The target is the B30.2/SPRY domain of the human E3 ubiquitin-protein ligase RNF135.

Target sequence: PDQSHPALRRASRFAQWAIHPTFNLKSLSCSLEVSKDSRTVTVSHRPQPYRWSCERFSTSQVLCSQALSSGKHYWEVDTRNCSHWAVGVASWEMSRDQVLGRTMDSCCVEWKGTSQLSAWHMVKETVLGSDRPGVVGIWLNLEEGKLAFYSVDNQEKLLYECTISASSPLYPAFWLYGLHPGNYLIIKQVKV

Starting minibinder: MEREAARLFQRTARRAARRAERTGDEEEAYRVLFDAQRLLFEIIIYGSPEALRKLERLYRRLR

This is the structural model for those sequences.
Amino acid sequence: PDQSHPALRRASRFAQWAIHPTFNLKSLSCSLEVSKDSRTVTVSHRPQPYRWSCERFSTSQVLCSQALSSGKHYWEVDTRNCSHWAVGVASWEMSRDQVLGRTMDSCCVEWKGTSQLSAWHMVKETVLGSDRPGVVGIWLNLEEGKLAFYSVDNQEKLLYECTISASSPLYPAFWLYGLHPGNYLIIKQVKV
Amino acid sequence: MEREAARLFQRTARRAARRAERTGDEEEAYRVLFDAQRLLFEIIIYGSPEALRKLERLYRRLR
């Protein structure tokens, strides 16, 4: 690959640890729909008639099926078409009637739709500024107990970094709380 | 406030789930959750006291 191409270099910094999670339909809120290729989650126009289950989120949230319990993992989320969102990680045990970032067992970056980007870790909000990322990269290094979020639009820019310990597997997690129908998030294909 | 609204939403969601288990009416539960989270959004983003009152009424109707 051409080292002089900034996008290739930025994307490839974490490329060897790239994962491509798929949405977990058992956790999927009735407010959300998932595309056939399991890469896009969209806010529904109407409640979806999914089978009732205690594993299903009450709010417009979903986990992925990838249980991350060791090693190093990187994935990217295209957030350009969702007005209010949070992306991050959560344990499977996260309460289905609470929201990403507001529990001790979840951590995320959140775009509030009004020029505020925040991180939530240990139920504590850190305001990160007013620049909206288009694509968020999530770096999870369970060997060192680190979780980091990057904006990866043009250049990789660190948004937030924290120390985490995983007493149980962590799952990629999503909240689409801009509830206008047609808002969506995409799990991107990370080029290797 | 956000914490008050989140607690009320959580109570509403739990009551809707218990009601669905008793009655078998899953569609009602989904309608409640769909409506309640819209109200929660309005409270969180806009600080709407009207949305909070509506959420309180929704909770009370689920008895």
């Amino acid at each position: 690959p051409d080292q002089s191409h900034p996008a290739l270099r930025r994307a490839s910094r974490f490329a060897q640890w790239a994962i491509h999670p798929t949405f977990n339909l058992k956790s999927l809120s009735c407010s959300l729909e998932v595309s056939k290729d399991s890469r896009t989650v969209t806010v529904s126009h109407r409640p979806q008639p999914y089978r009732w289950s205690c594993e299903r989120f009450s709010t417009s949230q979903v986990l992925c099926s990838q249980a991350l319990s060791s090693g190093k993992h990187y994935w990217e989320v295209d957030t350009r078409n969702c007005s209010h969102w949070a992306v991050g990680v959560a344990s499977w045990e996260m309460s289905r009637d609470q929201v990403l970032g507001r529990t001790m067992d979840s951590c995320c970056v959140e775009w509030k739709g009004t020029s505020q980007l925040s991180a939530w870790h240990m139920v504590k909000e850190t305001v990160l500024g007013s620049d909206r990322p288009g694509v968020v990269g999530i770096w999870l290094n369970l060997e060192e107990g680190k979780l980091a979020f990057y904006s990866v639009d043009n250049q990789e820019k660190l948004l937030y970094e924290c120390t985490i310990s995983a007493s149980s597997p962590l799952y990629p997690a999503f909240w689409l709380y801009g509830l206008h129908p047609g808002n969506y998030l995409i799990i991107k294909q990370v080029k290797v | 406030m956000e914490r008050e609204a989140a607690r009320l939403f959580q109570r509403t969601a739990r009551r809707a789930a218990r009601r669905a288990e008793r009655t078998g009416d899953e569609e009602e539960a989904y309608r409640v959750l769909f409506d309640a989270q819209r109200l929660l959004f309005e409270i969180i983003i806009y600080g709407s006291p009207e949305a909070l009152r509506k959420l309180e009424r929704l909770y009370r109707r689920l008895r």

All structures and effects on binding described here are computed rather than measured.

## Trial 1: A13Y/I45V

A13Y/I45V is a far poorer predicted binder than the starting design, which remains the incumbent. On the binder's first helix, Ala13 only grazes target Ser58 and Asp97, whereas tyrosine presses against both, and binder Gln10 loses its hydrogen bond to Asp97. On the second helix, Val45 keeps isoleucine's contact with target Tyr177 but loses His84. The bulky ring may disturb the Asp97 contacts, though neither substitution is tested alone.

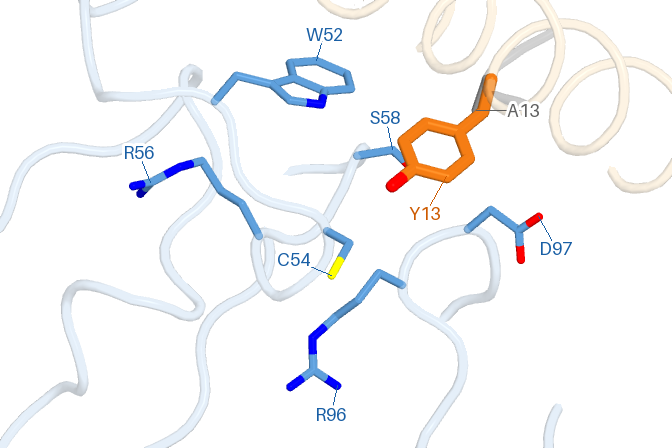
A13Y near target Ser58 and Asp97, with the old side chain gray, the new one orange and target residues blue. Here and below, any dashes link polar atoms that lie close in one sampled model; the text counts only contacts that most of the models share.

## Trial 2: Y30V

Y30V leaves predicted affinity about the same and is not kept. Binder Tyr30, on the second helix, lies against target Cys30, Tyr50, Trp52 and Arg56, hydrogen bonding to Arg56 and the Tyr50 and Arg51 backbone. Valine gives up those bonds but touches target Cys30, Pro47 and Trp52, suggesting that compact nonpolar packing can serve about as well.

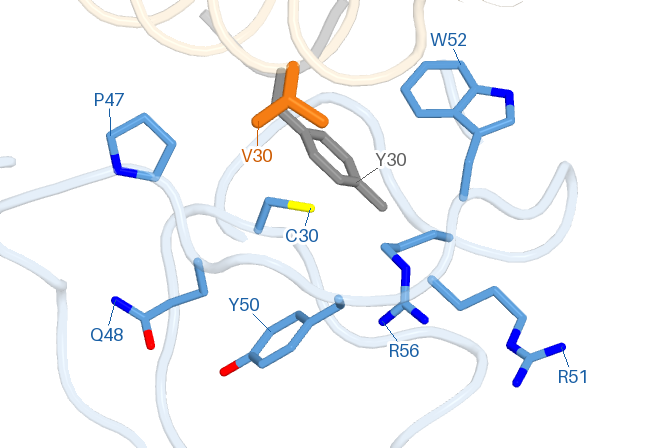
Y30V beside target Cys30, Pro47, Tyr50 and Trp52.

## Trial 3: R14H/F34T

R14H/F34T ranks far worse. In the incumbent, Arg14 forms a salt bridge with target Asp97, and Phe34 covers target Ser31, His45, Arg46 and Pro47. The variant cannot be placed reliably, so its contacts are unknown. A mostly neutral histidine would probably lose the ion pair, and threonine offers much less surface than a ring.

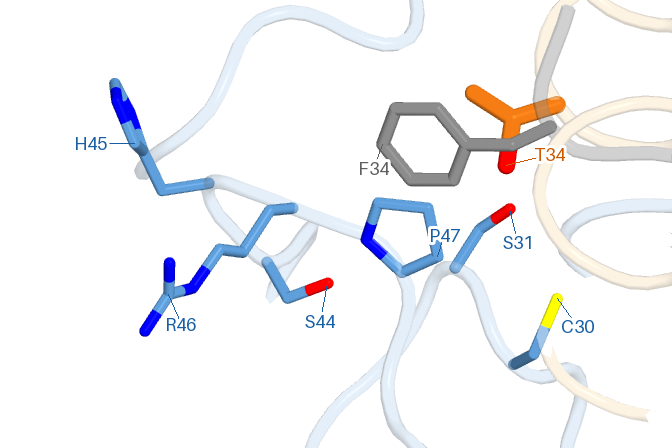
F34T with target Ser31, His45, Arg46 and Pro47.

## Trial 4: E2I/Q10T/F34W/I45S

E2I/Q10T/F34W/I45S is predicted to destabilize the complex greatly. Replacing binder Glu2 removes a salt bridge to target Arg102. Binder Thr10 still hydrogen bonds to target Asp97, now through that residue's backbone, and binder Trp34 covers the same patch as phenylalanine. Binder Ser45 trades packing against target His84 and Tyr177 for a hydrogen bond to His84. The lost salt bridge is a plausible cost, but the effects cannot be separated.

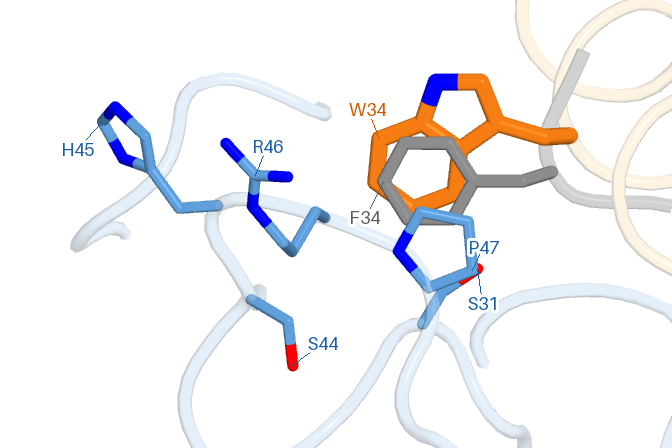
F34W beside target Ser31, His45, Arg46 and Pro47.

## Trial 5: L33W

With L33W, predicted affinity is far lower. Binder Leu33 sits against target Trp52 and Ser58, and no dependable binding mode emerges with tryptophan. This substitution alone accounts for the loss, probably because the rigid indole is too large for the space.

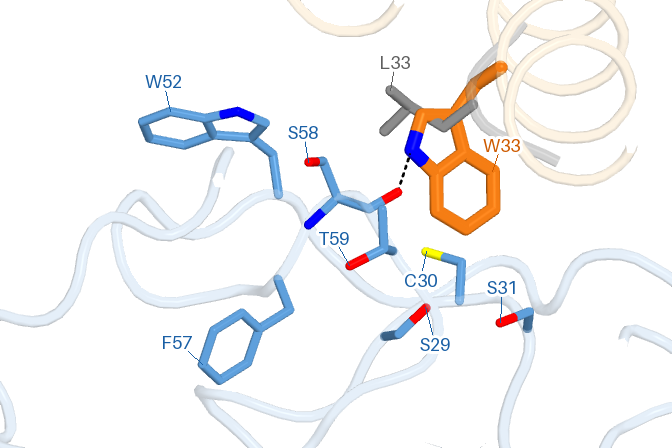
L33W near target Trp52 and Ser58.

## Trial 6: R38I/I45L

R38I/I45L is a poorer predicted binder. The binder's long Arg38 rests on target Leu179, which isoleucine hardly reaches. Binder Leu45 keeps the contact with target His84 but loses Tyr177. Thinner coverage of the target loop bearing Tyr177 and Leu179 may outweigh new hydrogen bonds to the target backbone at Trp52 and Ser58.

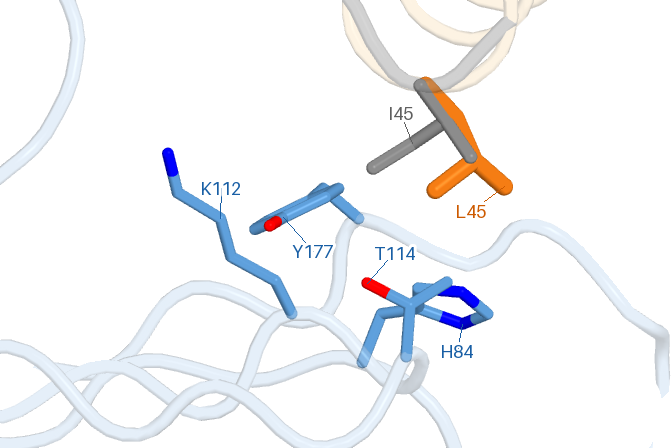
I45L with target His84 and Tyr177.

## Trial 7: E2R/Y30D/F34N/I45E

The combination E2R/Y30D/F34N/I45E ranks far worse. Its placement is uncertain, leaving only the old contacts to reason from. Binder Arg2 would face the like charge of target Arg102, while small polar groups replace the binder rings lying on target Trp52 and Pro47. Binder Glu45 brings charge to the His84 and Tyr177 surface of the target. Any of these could contribute.

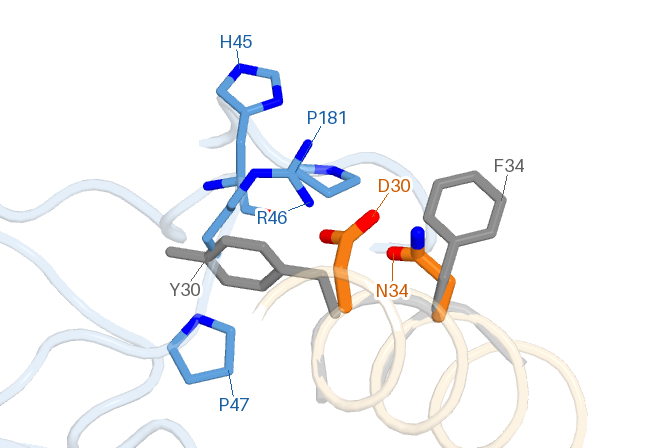
Y30D/F34N near target His45, Arg46 and Pro47, with the old binder laid onto the new pose.

## Trial 8: F41V/I45S

F41V/I45S ranks about level with the incumbent, which stays. Binder Phe41 contacts target His84, Tyr177 and Gly178, whereas valine meets Tyr177 and Leu179. Binder Ser45 largely withdraws from the surface, but binder Ile44 now reaches target Trp175, perhaps in compensation. Large hydrophobic side chains at binder positions 41 and 45 therefore seem dispensable.

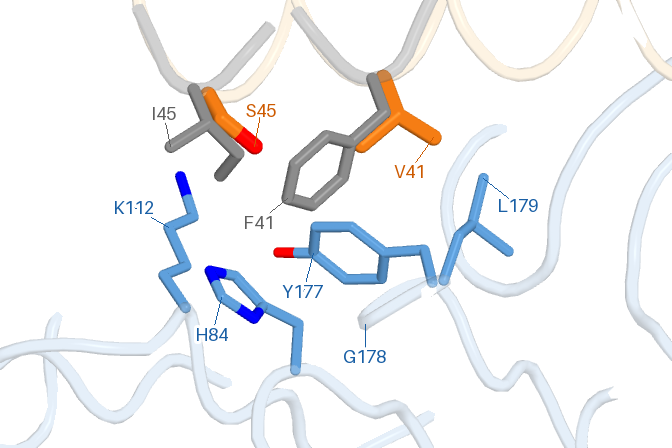
F41V/I45S beside target His84, Tyr177 and Leu179.

## Trial 9: F34W/F41H

F34W/F41H is predicted to stabilize the complex and becomes the incumbent. Binder Trp34 retains phenylalanine's partners and adds target Leu179. Binder His41 leaves target His84, lies along Tyr177, Gly178 and Leu179, and hydrogen bonds to Thr59 and the Gly178 backbone. Binder Gln37 also bonds to target Thr59, and binder Ile44 gains target Trp175. Imidazole may suit this partly polar site by combining a flat face with hydrogen bonding, but the gain belongs to the pair.

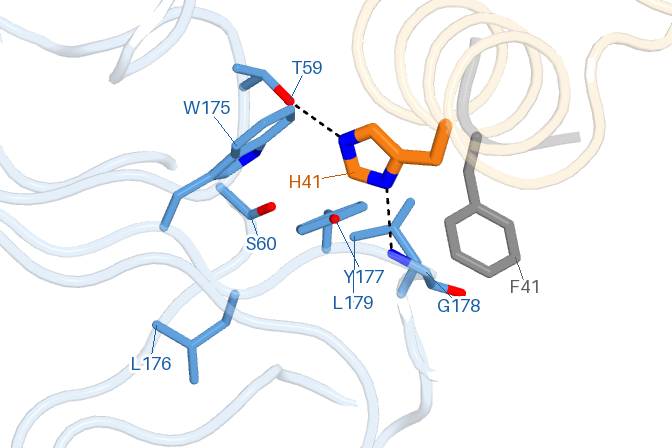
F41H among target Thr59, Tyr177, Gly178 and Leu179.

## Trial 10: Y30Q/I44T

Predicted affinity is lower for Y30Q/I44T than for the new incumbent. Binder Gln30 hydrogen bonds to the target backbone at Gln48 and Tyr50 but lacks tyrosine's packing against Tyr50 and Trp52. Binder Thr44 only skims target Trp175, where isoleucine rested. Binder Trp34 and Gln37 also lose target Leu179, so the cost may be a general loosening.

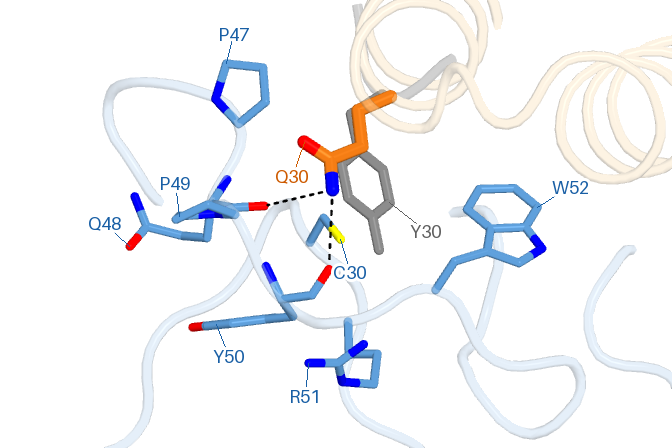
Y30Q near target Gln48, Tyr50 and Trp52.

## Trial 11: Y30Q/L33Q/Q37M/I44T

Y30Q/L33Q/Q37M/I44T is a better predicted binder, and all four substitutions carry forward. Binder Gln30 now keeps target Trp52 and the Tyr50 backbone bond, while binder Gln33 takes over leucine's contacts with target Trp52 and Ser58. Binder Met37 fits against target Ser31, Thr59 and Ser60, where glutamine made hydrogen bonds. Binder position 44 shifts from target Trp175 to Tyr177, and binder Ile45 and Tyr46 gain target Leu179, although binder His41 loses its hydrogen bonds.

The only difference from trial 10 is L33Q/Q37M, so that pair turns a loss into a gain in this setting. Flexible, unbranched side chains may let the helix settle more favorably, but their separate shares are unknown.

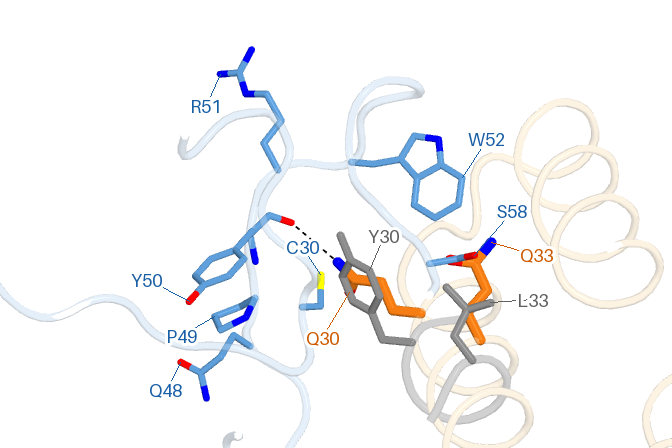
Y30Q/L33Q with target Tyr50, Trp52 and Ser58.

## Trial 12: W34Y

W34Y ranks slightly better and is kept. Binder Tyr34 still touches target Ser31 and Pro47 but gives up tryptophan's contacts with His45 and Arg46. The contacts do not explain this small gain.

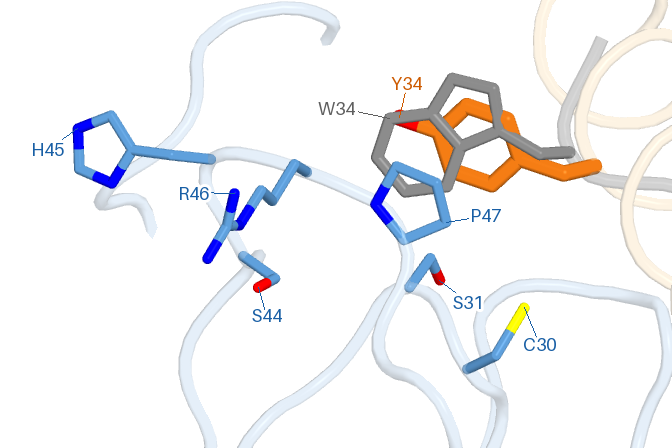
W34Y beside target Ser31, His45, Arg46 and Pro47.

## Trial 13: F9L/H41F/T44L/Y46I

Predicted affinity is much lower with F9L/H41F/T44L/Y46I. The binder adopts a different pose, its residue 41 moving from target Tyr177 to the Ser31 and Pro47 patch formerly held by binder Tyr34. Binder Leu44 moves to target Leu179, which binder position 46 abandons. Binder Leu9 keeps target Ser58 but loses phenylalanine's contacts with Thr59 and Asp97. The altered hydrophobic pattern may favor a shifted, less complementary fit.

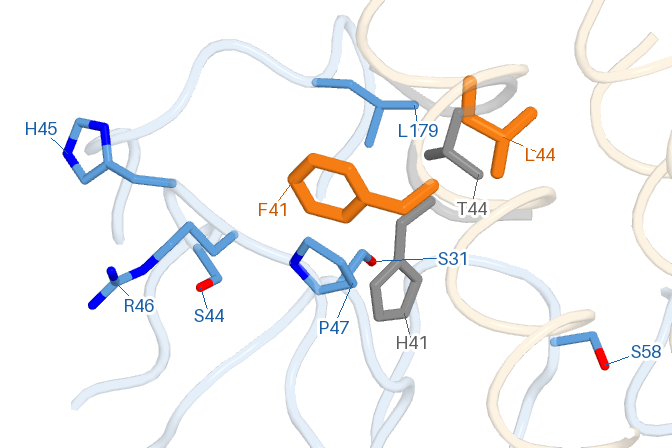
H41F/T44L near target Ser31, Pro47 and Leu179, with the old binder laid onto the new pose.

## Trial 14: F9M/Q30Y/Q33E/Y34W

F9M/Q30Y/Q33E/Y34W is predicted to destabilize the complex severely. No trustworthy pose is available. Binder Tyr30 and Trp34 coexisted in an earlier incumbent, so suspicion falls more on the other changes. One removes the ring lying against target Ser58, Thr59 and Asp97, and the other could bury a charge beside target Trp52.

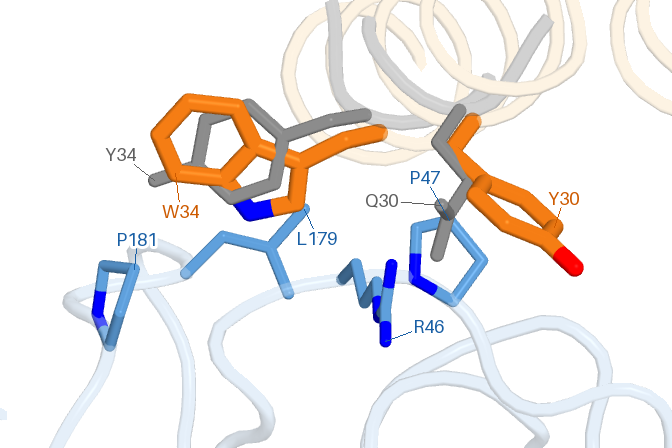
Q30Y/Y34W near target Arg46, Pro47 and Leu179, with the old binder superposed on the new pose.

## Trial 15: M37T/R38W

M37T/R38W makes little difference to predicted affinity, and the incumbent stands. Binder Thr37 loses methionine's packing against target Ser31 and Ser60 but hydrogen bonds to Thr59 and the Ser58 backbone. Binder Trp38 exchanges arginine's bond to the target Leu179 backbone for contact with Val43, Leu179, His180 and Pro181. Binder Tyr34 also gains bonds to the target backbone. Gains and losses may simply cancel.

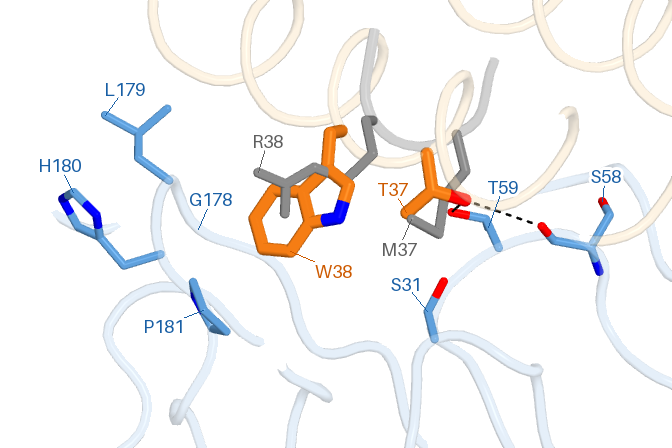
M37T/R38W with target Ser58, Thr59, Leu179 and Pro181.

## Trial 16: M37A/I45E

M37A/I45E is a much poorer predicted binder. With no reliable placement, the explanation is tentative. Alanine should leave a gap where binder Met37 covers target Ser31, Thr59 and Ser60, while glutamate introduces charge where binder Ile45 meets target His84, Tyr177 and Leu179.

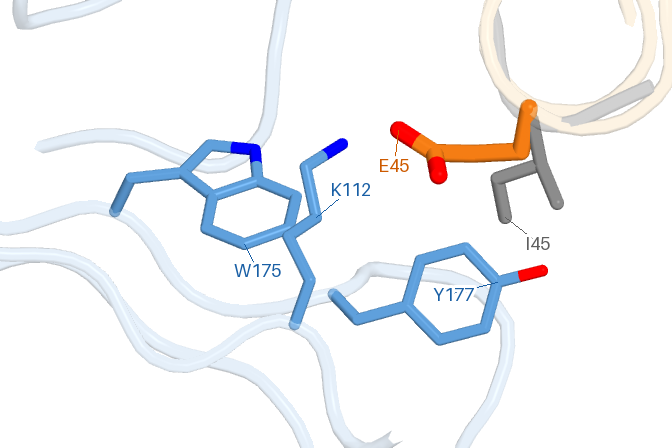
I45E near target Lys112, Trp175 and Tyr177, with the old binder overlaid on the new pose.

## What the predictions favor

The best design comes from trial 12. It carries Y30Q/L33Q/F34Y/Q37M/F41H/I44T, all on the second helix, and ranks far better than the start, with a confidently predicted interface.

Final sequence: MEREAARLFQRTARRAARRAERTGDEEEAQRVQYDAMRLLHEITIYGSPEALRKLERLYRRLR

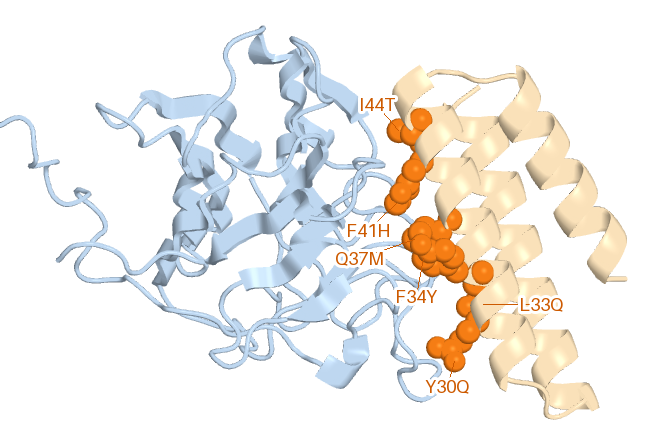
The final complex, with the target pale blue, the binder pale orange and side chains that differ from the start as orange spheres.

On the first helix, the predictions favor keeping binder Glu2 opposite target Arg102, binder Gln10 and Arg14 at target Asp97, and binder Phe9 over target Ser58 and Thr59, with a small residue at binder position 13. Every trial altering this helix ranks far worse, though each also changes the second.

On the second helix, binder Gln30 and Gln33 offer neutral side chains to target Trp52, and binder Met37 covers target Ser31, Thr59 and Ser60. The evidence supports Gln33 and Met37 as a pair. Binder position 34 appears to want an aromatic ring against target Pro47, with tyrosine slightly ahead of tryptophan. Binder Arg38, His41, Thr44, Ile45 and Tyr46 line the target's Tyr177 to Leu179 loop, where mixed polar and nonpolar side chains are tolerated.

The clearest thing to avoid is tryptophan at binder position 33. Acidic residues at 30, 33 or 45 and small polar residues at 34 also look unfavorable, though they appear only in combinations. Overall, the predictions favor a good fit across these patches, and extra hydrogen bonds alone do not ensure higher predicted affinity.